The target is the cell division protein BolA.

Target sequence: MTSEEIEQLVQDSLDLAEVRVSLEGGHASVIAVSERFADMSRVKKQQLVYGPLKPMITSGELHAVSIKTYTPVEWQRQKKLGMLS

Starting binder sequence: SLEDLLFYILVIPVYLFGFVPGDYTPYHPVWLENLRELYEMVDEMDEEELRMLEYMVKRAKRVAERVKNEEIKRKFLEILDKIEEKVKRRLQ

Folding the sequences together gives this model.
């Protein structure tokens, strides 16, 4: 299982503006970007992104997942902050 | 579901780090990040979600009590107690 395959799975399931996955061993860091998140609670955003990942966690292919969600505006701001660091 | 998410965040790490010798500890960065996120999520949970979290924290604490390594057990229980306290405050 590659990070690109996980990105595609989440993208196909949720129709998000952008998905980025960083994979290290069995640990995946997922960044999900969508305007949908502007009106969602933290709980609903986590549940939404977790859903497509559940089978891989259940099978043991993923041991740990970190999920971060952003609107497109927030994501652009986050990228600018990372460049300044 | 929320139950599945909370089981993943709260219960699975106790089994992975509490009972299995190896590389994982309560300090694993991914696990700590998930717990910080969960703590923040409590502020936005409705009553049904809070009651599910309360149930899952109790379940996780029962598992953590069986951990033999006292330092690891103490760390798990400390974290779970903080989450439980926040949940109870919200349900007040």
């Amino acid at each position: 299982m590659t990070s690109e395959e996980i990105e595609q799975l989440v993208q196909d399931s949720l129709d998000l503006a952008e998905v980025r996955v960083s994979l290290e061993g069995g640990h995946a860091s997922v960044i999900a970007v969508s305007e949908r998140f502007a009106d969602m609670s933290r709980v609903k955003k986590q549940q939404l992104v977790y859903g497509p990942l559940k089978p891989m966690i259940t099978s043991g292919e993923l041991h740990a997942v970190s999920i971060k969600t952003y609107t497109p505006v927030e994501w652009q701001r986050q990228k600018k902050l990372g460049m300044l660091s | 579901s929320l139950e599945d998410l909370l089981f993943y965040i709260l219960v699975i790490p106790v089994y992975l780090f509490g009972f299995v010798p190896g590389d994982y500890t309560p300090y694993h960065p991914v696990w700590l990040e998930n717990l910080r996120e969960l703590y923040e999520m409590v502020d936005e949970m409705d009553e049904e979600e809070l009651r599910m979290l309360e149930y899952m924290v109790k379940r996780a604490k029962r598992v953590a009590e069986r951990v033999k390594n006292e330092e690891i057990k103490r760390k798990f229980l400390e974290i779970l107690d903080k989450i439980e306290e926040k949940v109870k405050r919200r349900l007040q």

All structures and binding effects described here were predicted by computation, and none was measured in a laboratory.

## Variant 1: position 49

The edit was phenylalanine in place of Glu49, a residue of the binder's third helix that formed a salt bridge with target Lys44. In this variant, the predicted interaction was weakened, and the starting design remained the baseline. No reliable bound structure emerged, leaving the cause open, though a nonpolar ring may have been a poor neighbour for the charged lysine.

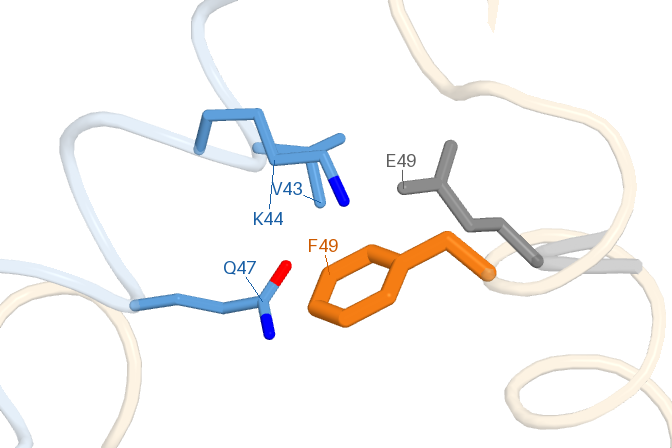
Phenylalanine (orange) in place of binder Glu49 (gray), with target Val43, Lys44 and Gln47 in blue. Only one of the repeated predictions is pictured each time, with dashes for its possible hydrogen bonds; the discussion ignores those that don't recur across predictions.

## Variant 2: positions 4, 8, 24 and 34

The binder took tyrosine in place of Asp4, arginine in place of Tyr8, histidine in place of Tyr24 and arginine in place of Asn34. Asp4 had paired with target Lys54, and Tyr24 had grazed target His63. Tyr8 had lain against the target's Tyr50, Ile57, Ala64 and Val65 and, like Asn34, hydrogen-bonded to the Val65 backbone.

This binder was predicted to stick worse than the baseline, and its placement was uncertain. Two new arginines and a lost acid may have suited the lysine-bearing surface badly, but no edit could be singled out.

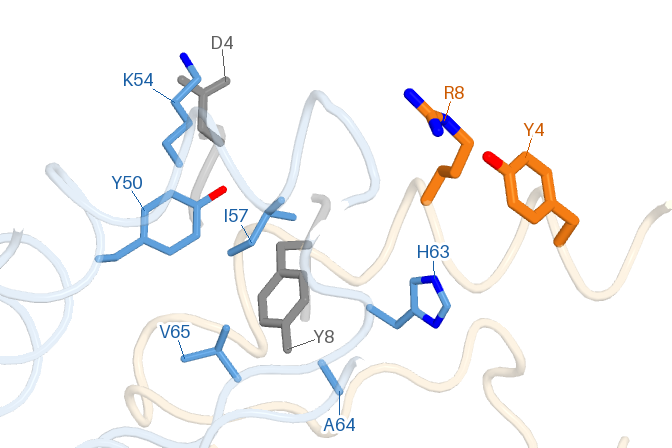
Arginine in place of binder Tyr8 and tyrosine in place of Asp4, with target Tyr50, Lys54, Ile57 and Val65.

## Variant 3: position 44

Leucine went in place of Glu44, which reached from the binder's second helix to target Ser41 and Arg42 and hydrogen-bonded to the Arg42 backbone. Under this edit, computed affinity moved downward. The model could not settle on a complex, but leucine's side chain cannot accept a hydrogen bond, which plausibly mattered here.

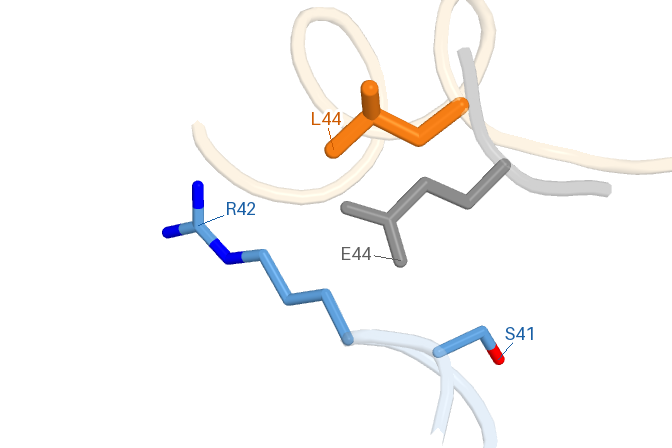
Leucine in place of binder Glu44, with target Ser41 and Arg42.

## Variant 4: positions 1, 40, 44 and 49

The binder received glutamate in place of Ser1, aspartate in place of Glu40, lysine in place of Glu44 and tyrosine in place of Glu49. On the target, Ser1 had brushed Gln47, Glu40 and Glu44 had met Arg42, and Glu49 had paired with Lys44.

Predicted binding after these edits was weaker, with no dependable geometry. Repulsion between the new lysine and target Arg42 was one possible cause among several.

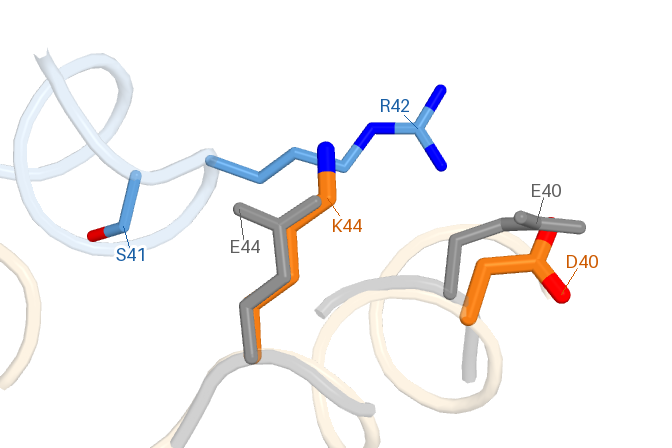
Lysine in place of binder Glu44 and aspartate in place of Glu40, with target Ser41 and Arg42.

## Variant 5: positions 16, 24, 33 and 49

The binder's edits were tyrosine in place of Leu16, histidine in place of Tyr24, alanine in place of Glu33 and arginine in place of Glu49. Leu16 and Tyr24 had only skimmed target His63, while Glu33 and Glu49 had formed salt bridges with target Lys68 and Lys44, respectively.

The modelled result was a loss of binding, and the docking was unresolved. Removing acids and adding a base may again have worked against the target's positive charges.

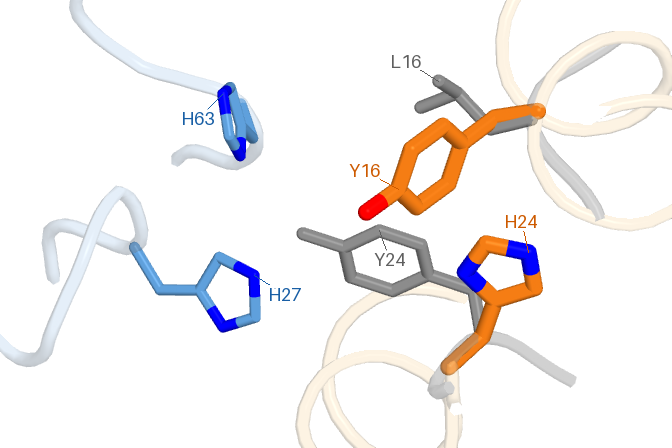
Tyrosine in place of binder Leu16 and histidine in place of Tyr24, with target His27 and His63.

## Variant 6: position 34

Glutamate went in place of Asn34, in the binder's second helix, which hydrogen-bonded to the backbone of Val65 on a target strand. The computed interaction was weakened, and no trustworthy complex was obtained. An asparagine amide can both donate and accept hydrogen bonds, whereas the longer, charged glutamate only accepts, so it probably matched this backbone less well.

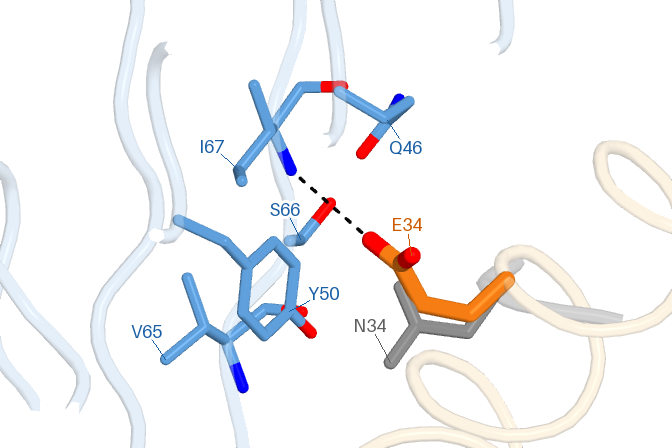
Glutamate in place of binder Asn34, with target Gln46, Tyr50, Val65, Ser66 and Ile67.

## Variant 7: position 5

The edit was phenylalanine in place of Leu5, which rested in the binder's first helix against Gln46, Gln47 and Tyr50 of a target helix. The binder bearing it was predicted to stick far better and became the baseline.

Phe5 kept those neighbours and also reached target Val43, so the larger ring seemed to cover this surface more fully. Elsewhere, binder Tyr24 and Trp31 settled against target His63, with Trp31 hydrogen-bonding to its backbone, while binder Glu33 and Glu37 lost their salt bridges. The gain may therefore have involved a wider readjustment.

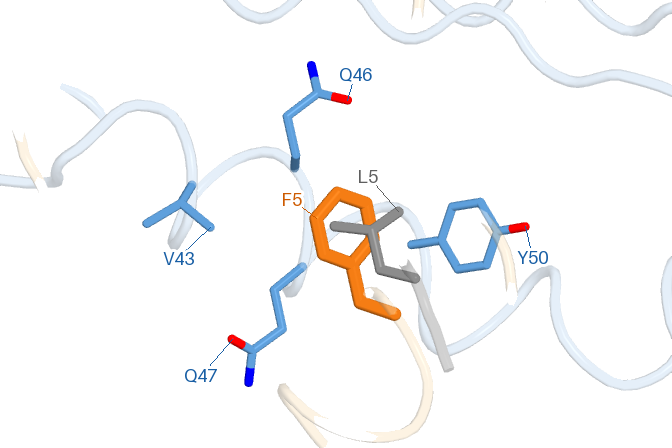
Phenylalanine in place of binder Leu5, with target Val43, Gln46, Gln47 and Tyr50.

## Variant 8: position 5

Glutamine went in place of binder Phe5, the ring spanning target Val43, Gln46, Gln47 and Tyr50. Under this edit, predicted affinity moved sharply downward. Of those partners Gln5 retained only Gln47, and binder Asp4 and Tyr8 lost touch with target Lys54 and Ile57, respectively. A nonpolar side chain here apparently helped seat the whole first helix.

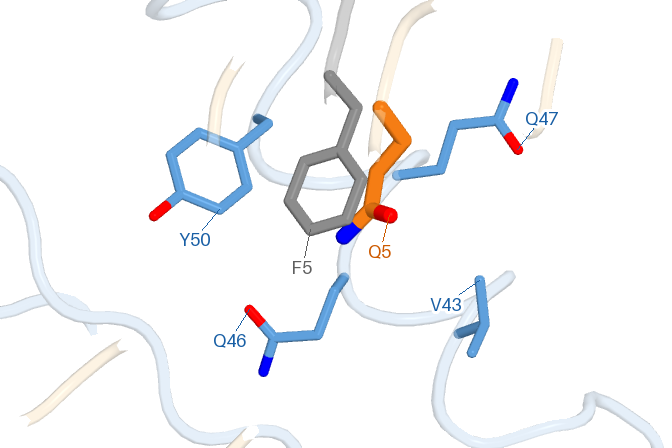
Glutamine in place of binder Phe5, with target Val43, Gln46, Gln47 and Tyr50.

## Variant 9: positions 2, 5, 30 and 34

The binder took phenylalanine in place of Leu2, leucine in place of Phe5, leucine in place of Val30 and histidine in place of Asn34. On the target, Leu2 had grazed Val43 and Gln47 beside the Phe5 patch, Val30 had sat against His27 and Ala64, and Asn34 had bonded to the Val65 backbone.

Computed binding afterwards was much weaker, with no credible arrangement of the chains. Undoing the Phe5 edit may have contributed, as may crowding against the target's strands.

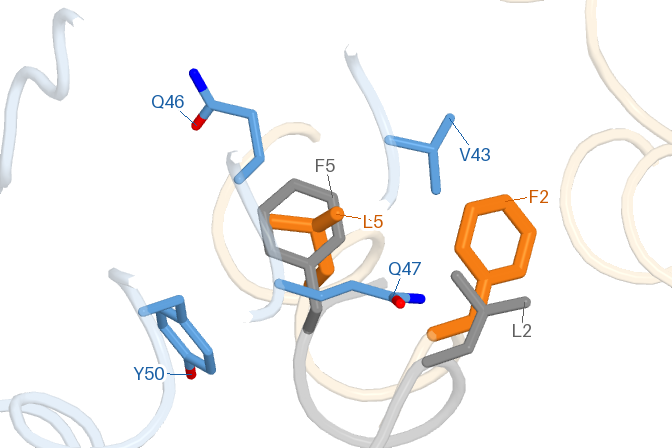
Leucine in place of binder Phe5 and phenylalanine in place of Leu2, with target Val43, Gln46, Gln47 and Tyr50.

## Variant 10: positions 8, 27, 37 and 44

The binder received glutamine in place of Tyr8, asparagine in place of Tyr27, tyrosine in place of Glu37 and methionine in place of Glu44. Tyr8 had contacted target Tyr50 and Ile57, and Tyr27 the target's Gly26, His27, His63 and Ala64. Glu37 had no lasting partner, while Glu44 held target Arg42 by both charge and a backbone hydrogen bond.

The predicted result was a large loss of binding, and the complex was poorly defined. Stripping two rings and an acid from separate parts of the interface probably removed too much at once.

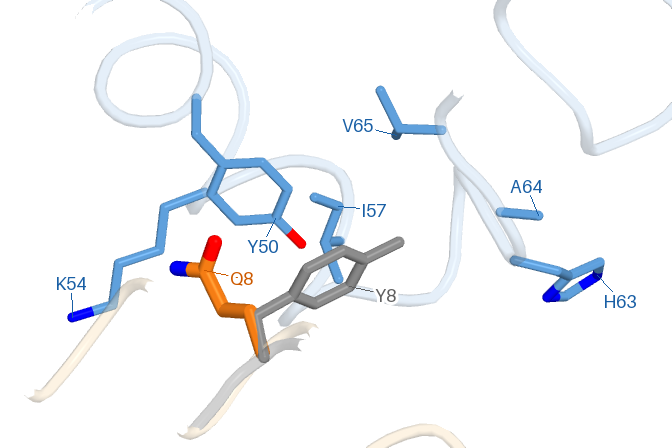
Glutamine in place of binder Tyr8, with target Tyr50, Lys54, Ile57 and Val65.

## Variant 11: position 49

Histidine went in place of binder Glu49, the salt-bridge partner of target Lys44. The modelled interaction was roughly preserved, and the baseline was kept. His49 made no persistent contact, while binder Tyr8 gained a hydrogen bond to target Thr58 and binder Trp31 shifted its packing from target His63 to Tyr50. The salt bridge thus seemed dispensable in this background, and its loss alone might not explain the earlier phenylalanine result.

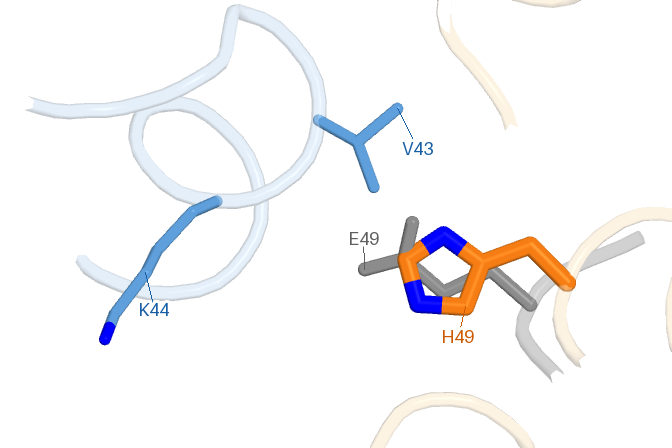
Histidine in place of binder Glu49, with target Val43 and Lys44.

## Variant 12: positions 5, 24, 29 and 49

The binder's edits were leucine in place of Phe5, arginine in place of Tyr24, serine in place of Pro29 and aspartate in place of Glu49. Phe5 had covered the target helix around Gln46, Tyr24 had leaned on target His63, and Glu49 had paired with target Lys44. Pro29 had no regular target contact.

This binder was predicted to stick far worse than the baseline and could not be placed reliably. Lost aromatic packing was a possible reason, as was a change in the binder's shape without the proline.

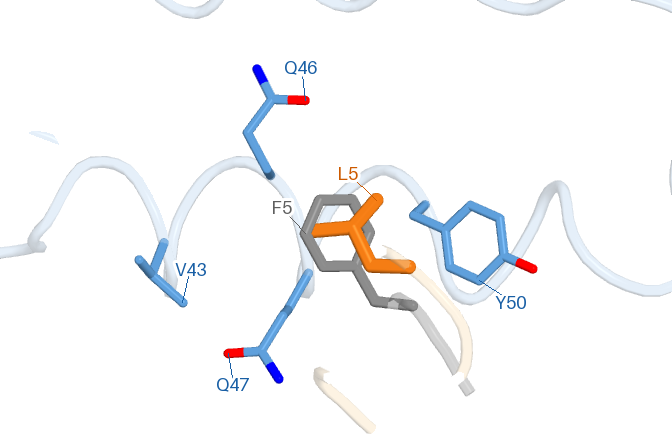
Leucine in place of binder Phe5, with target Val43, Gln46, Gln47 and Tyr50.

## Variant 13: position 24

The edit was phenylalanine in place of Tyr24, a binder loop residue lying against target His63. Under it, computed affinity moved upward, and this variant became the baseline, carrying Phe5 and Phe24. The new ring touched the same histidine, so the contacts did not explain the gain. The hydroxyl appeared unnecessary.

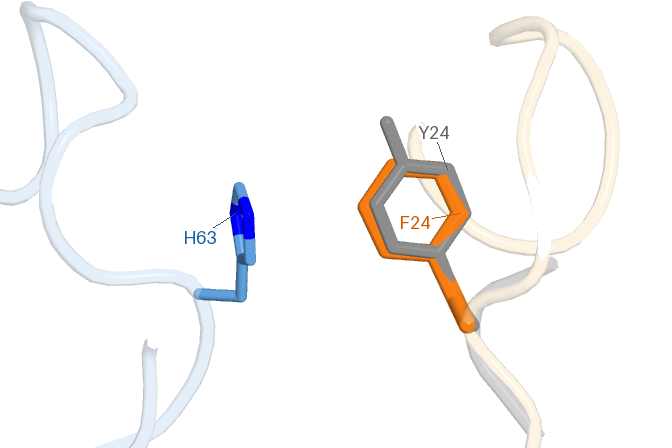
Phenylalanine in place of binder Tyr24, with target His63.

## Variant 14: positions 5, 9, 12 and 31

The binder took leucine in place of Phe5, tyrosine in place of Ile9, tyrosine in place of Ile12 and phenylalanine in place of Trp31. Phe5 had spanned target Val43, Gln46, Gln47 and Tyr50. Ile9 had no stable partner, Ile12 had just reached target Ile57, and Trp31 had contacted target His63 and Ala64, bonding to the His63 backbone.

Predicted binding after these edits was stronger, and all four entered the baseline. Leu5 gave up target Val43, and Phe31 kept only Ala64. However, Tyr9 hydrogen-bonded to target Gln46, and Tyr12 lay against target Ile57 and His63, taking over the backbone bond. The tyrosines' longer reach may have outweighed the losses, although no edit's share was isolated.

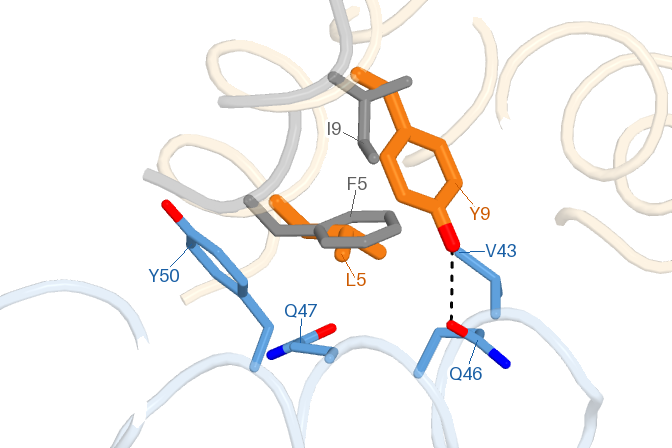
Leucine in place of binder Phe5 and tyrosine in place of Ile9, with target Val43, Gln46, Gln47 and Tyr50.

## Variant 15: position 27

Asparagine went in place of Tyr27, in the binder's second helix, which lay across target Gly26, His27, His63 and Ala64 and hydrogen-bonded to the Gly26 backbone. The modelled result was a loss of binding.

Asn27 had no consistent partner, probably being too short to bridge this region. Binder His28 picked up target His27, but binder Phe31 left target Ala64 and binder Glu44 lost its salt bridge to target Arg42.

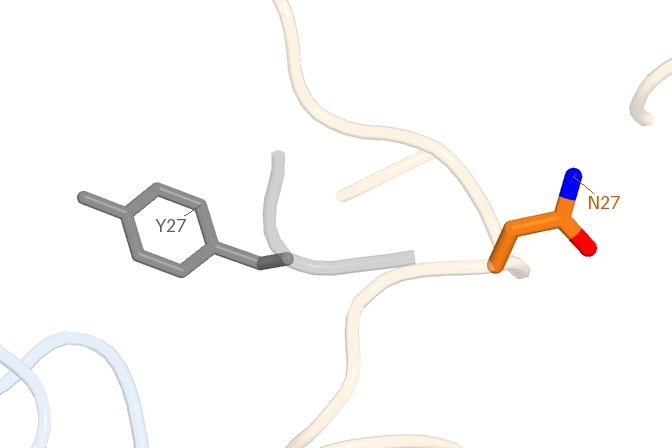
Asparagine in place of binder Tyr27, with the earlier binder overlaid on the new pose.

## Variant 16: position 31

The edit was lysine in place of binder Phe31, which rested on target Ala64. The predicted interaction was greatly weakened. Lys31 found no steady partner, and binder Tyr27 came away from target Gly26 and His27, although binder Glu33 regained its salt bridge to target Lys68. A charged, flexible chain probably suited the nonpolar alanine poorly, and the ring may also have supported Tyr27.

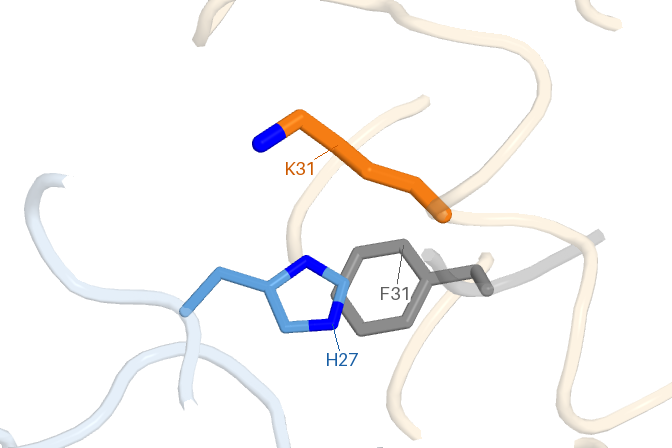
Lysine in place of binder Phe31, with target His27.

## Variant 17: position 9

Phenylalanine went in place of binder Tyr9, which hydrogen-bonded to target Gln46. The binder bearing this edit was predicted to stick about as well as the baseline, which retained Tyr9. Phe9 lay against the same glutamine, suggesting that the hydrogen bond added little or that packing replaced it.

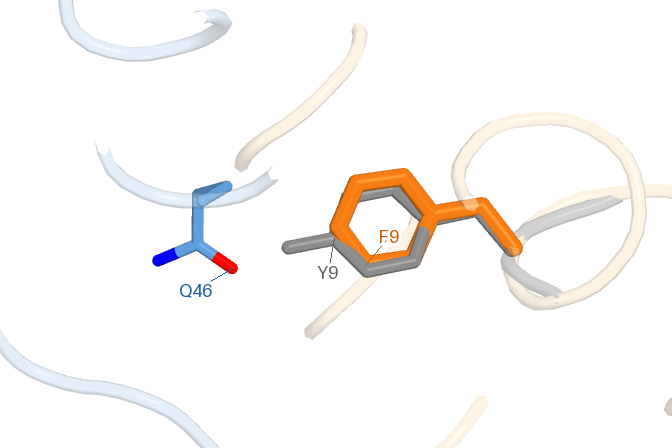
Phenylalanine in place of binder Tyr9, with target Gln46.

## The resulting design

Variant 14 was the best overall, with a confidently modelled interface and predicted binding far better than at the start. It differed from the starting binder by Tyr9, Tyr12, Phe24 and Phe31, with position 5 back at leucine.

Final binder sequence: SLEDLLFYYLVYPVYLFGFVPGDFTPYHPVFLENLRELYEMVDEMDEEELRMLEYMVKRAKRVAERVKNEEIKRKFLEILDKIEEKVKRRLQ

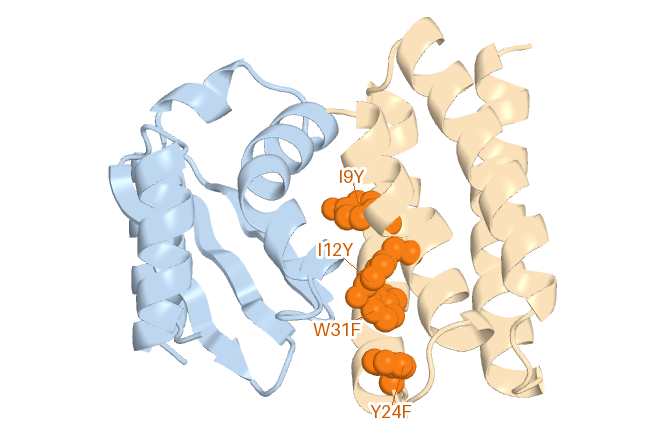
The whole final complex, with the target in pale blue, the binder in pale orange and the side chains that differ from the start as orange spheres.

## What the predictions favored

Along the target surface from Val43 to Ile57, the predictions favored nonpolar and aromatic side chains on the binder's first helix. Position 5 did best with phenylalanine as a single edit, though leucine served alongside Tyr9, Tyr12 and Phe31. Position 9 accepted tyrosine or phenylalanine, and Tyr8 and Tyr12 carried the interface toward target Val65 and His63.

Around target Gly26, His27, His63 and Ala64, they favored rings at binder positions 24, 27 and 31. They also favored keeping binder Asn34 at the target's Val65 backbone and binder Glu44 at target Arg42. Binder position 49 tolerated histidine, so its salt bridge appeared less important.

The edits to avoid, by these predictions, were glutamine at binder position 5, asparagine at 27, lysine at 31, glutamate at 34, leucine at 44 and phenylalanine at 49. Added positive charge also looked unfavorable on this lysine- and arginine-bearing face, although that evidence came mostly from combined edits.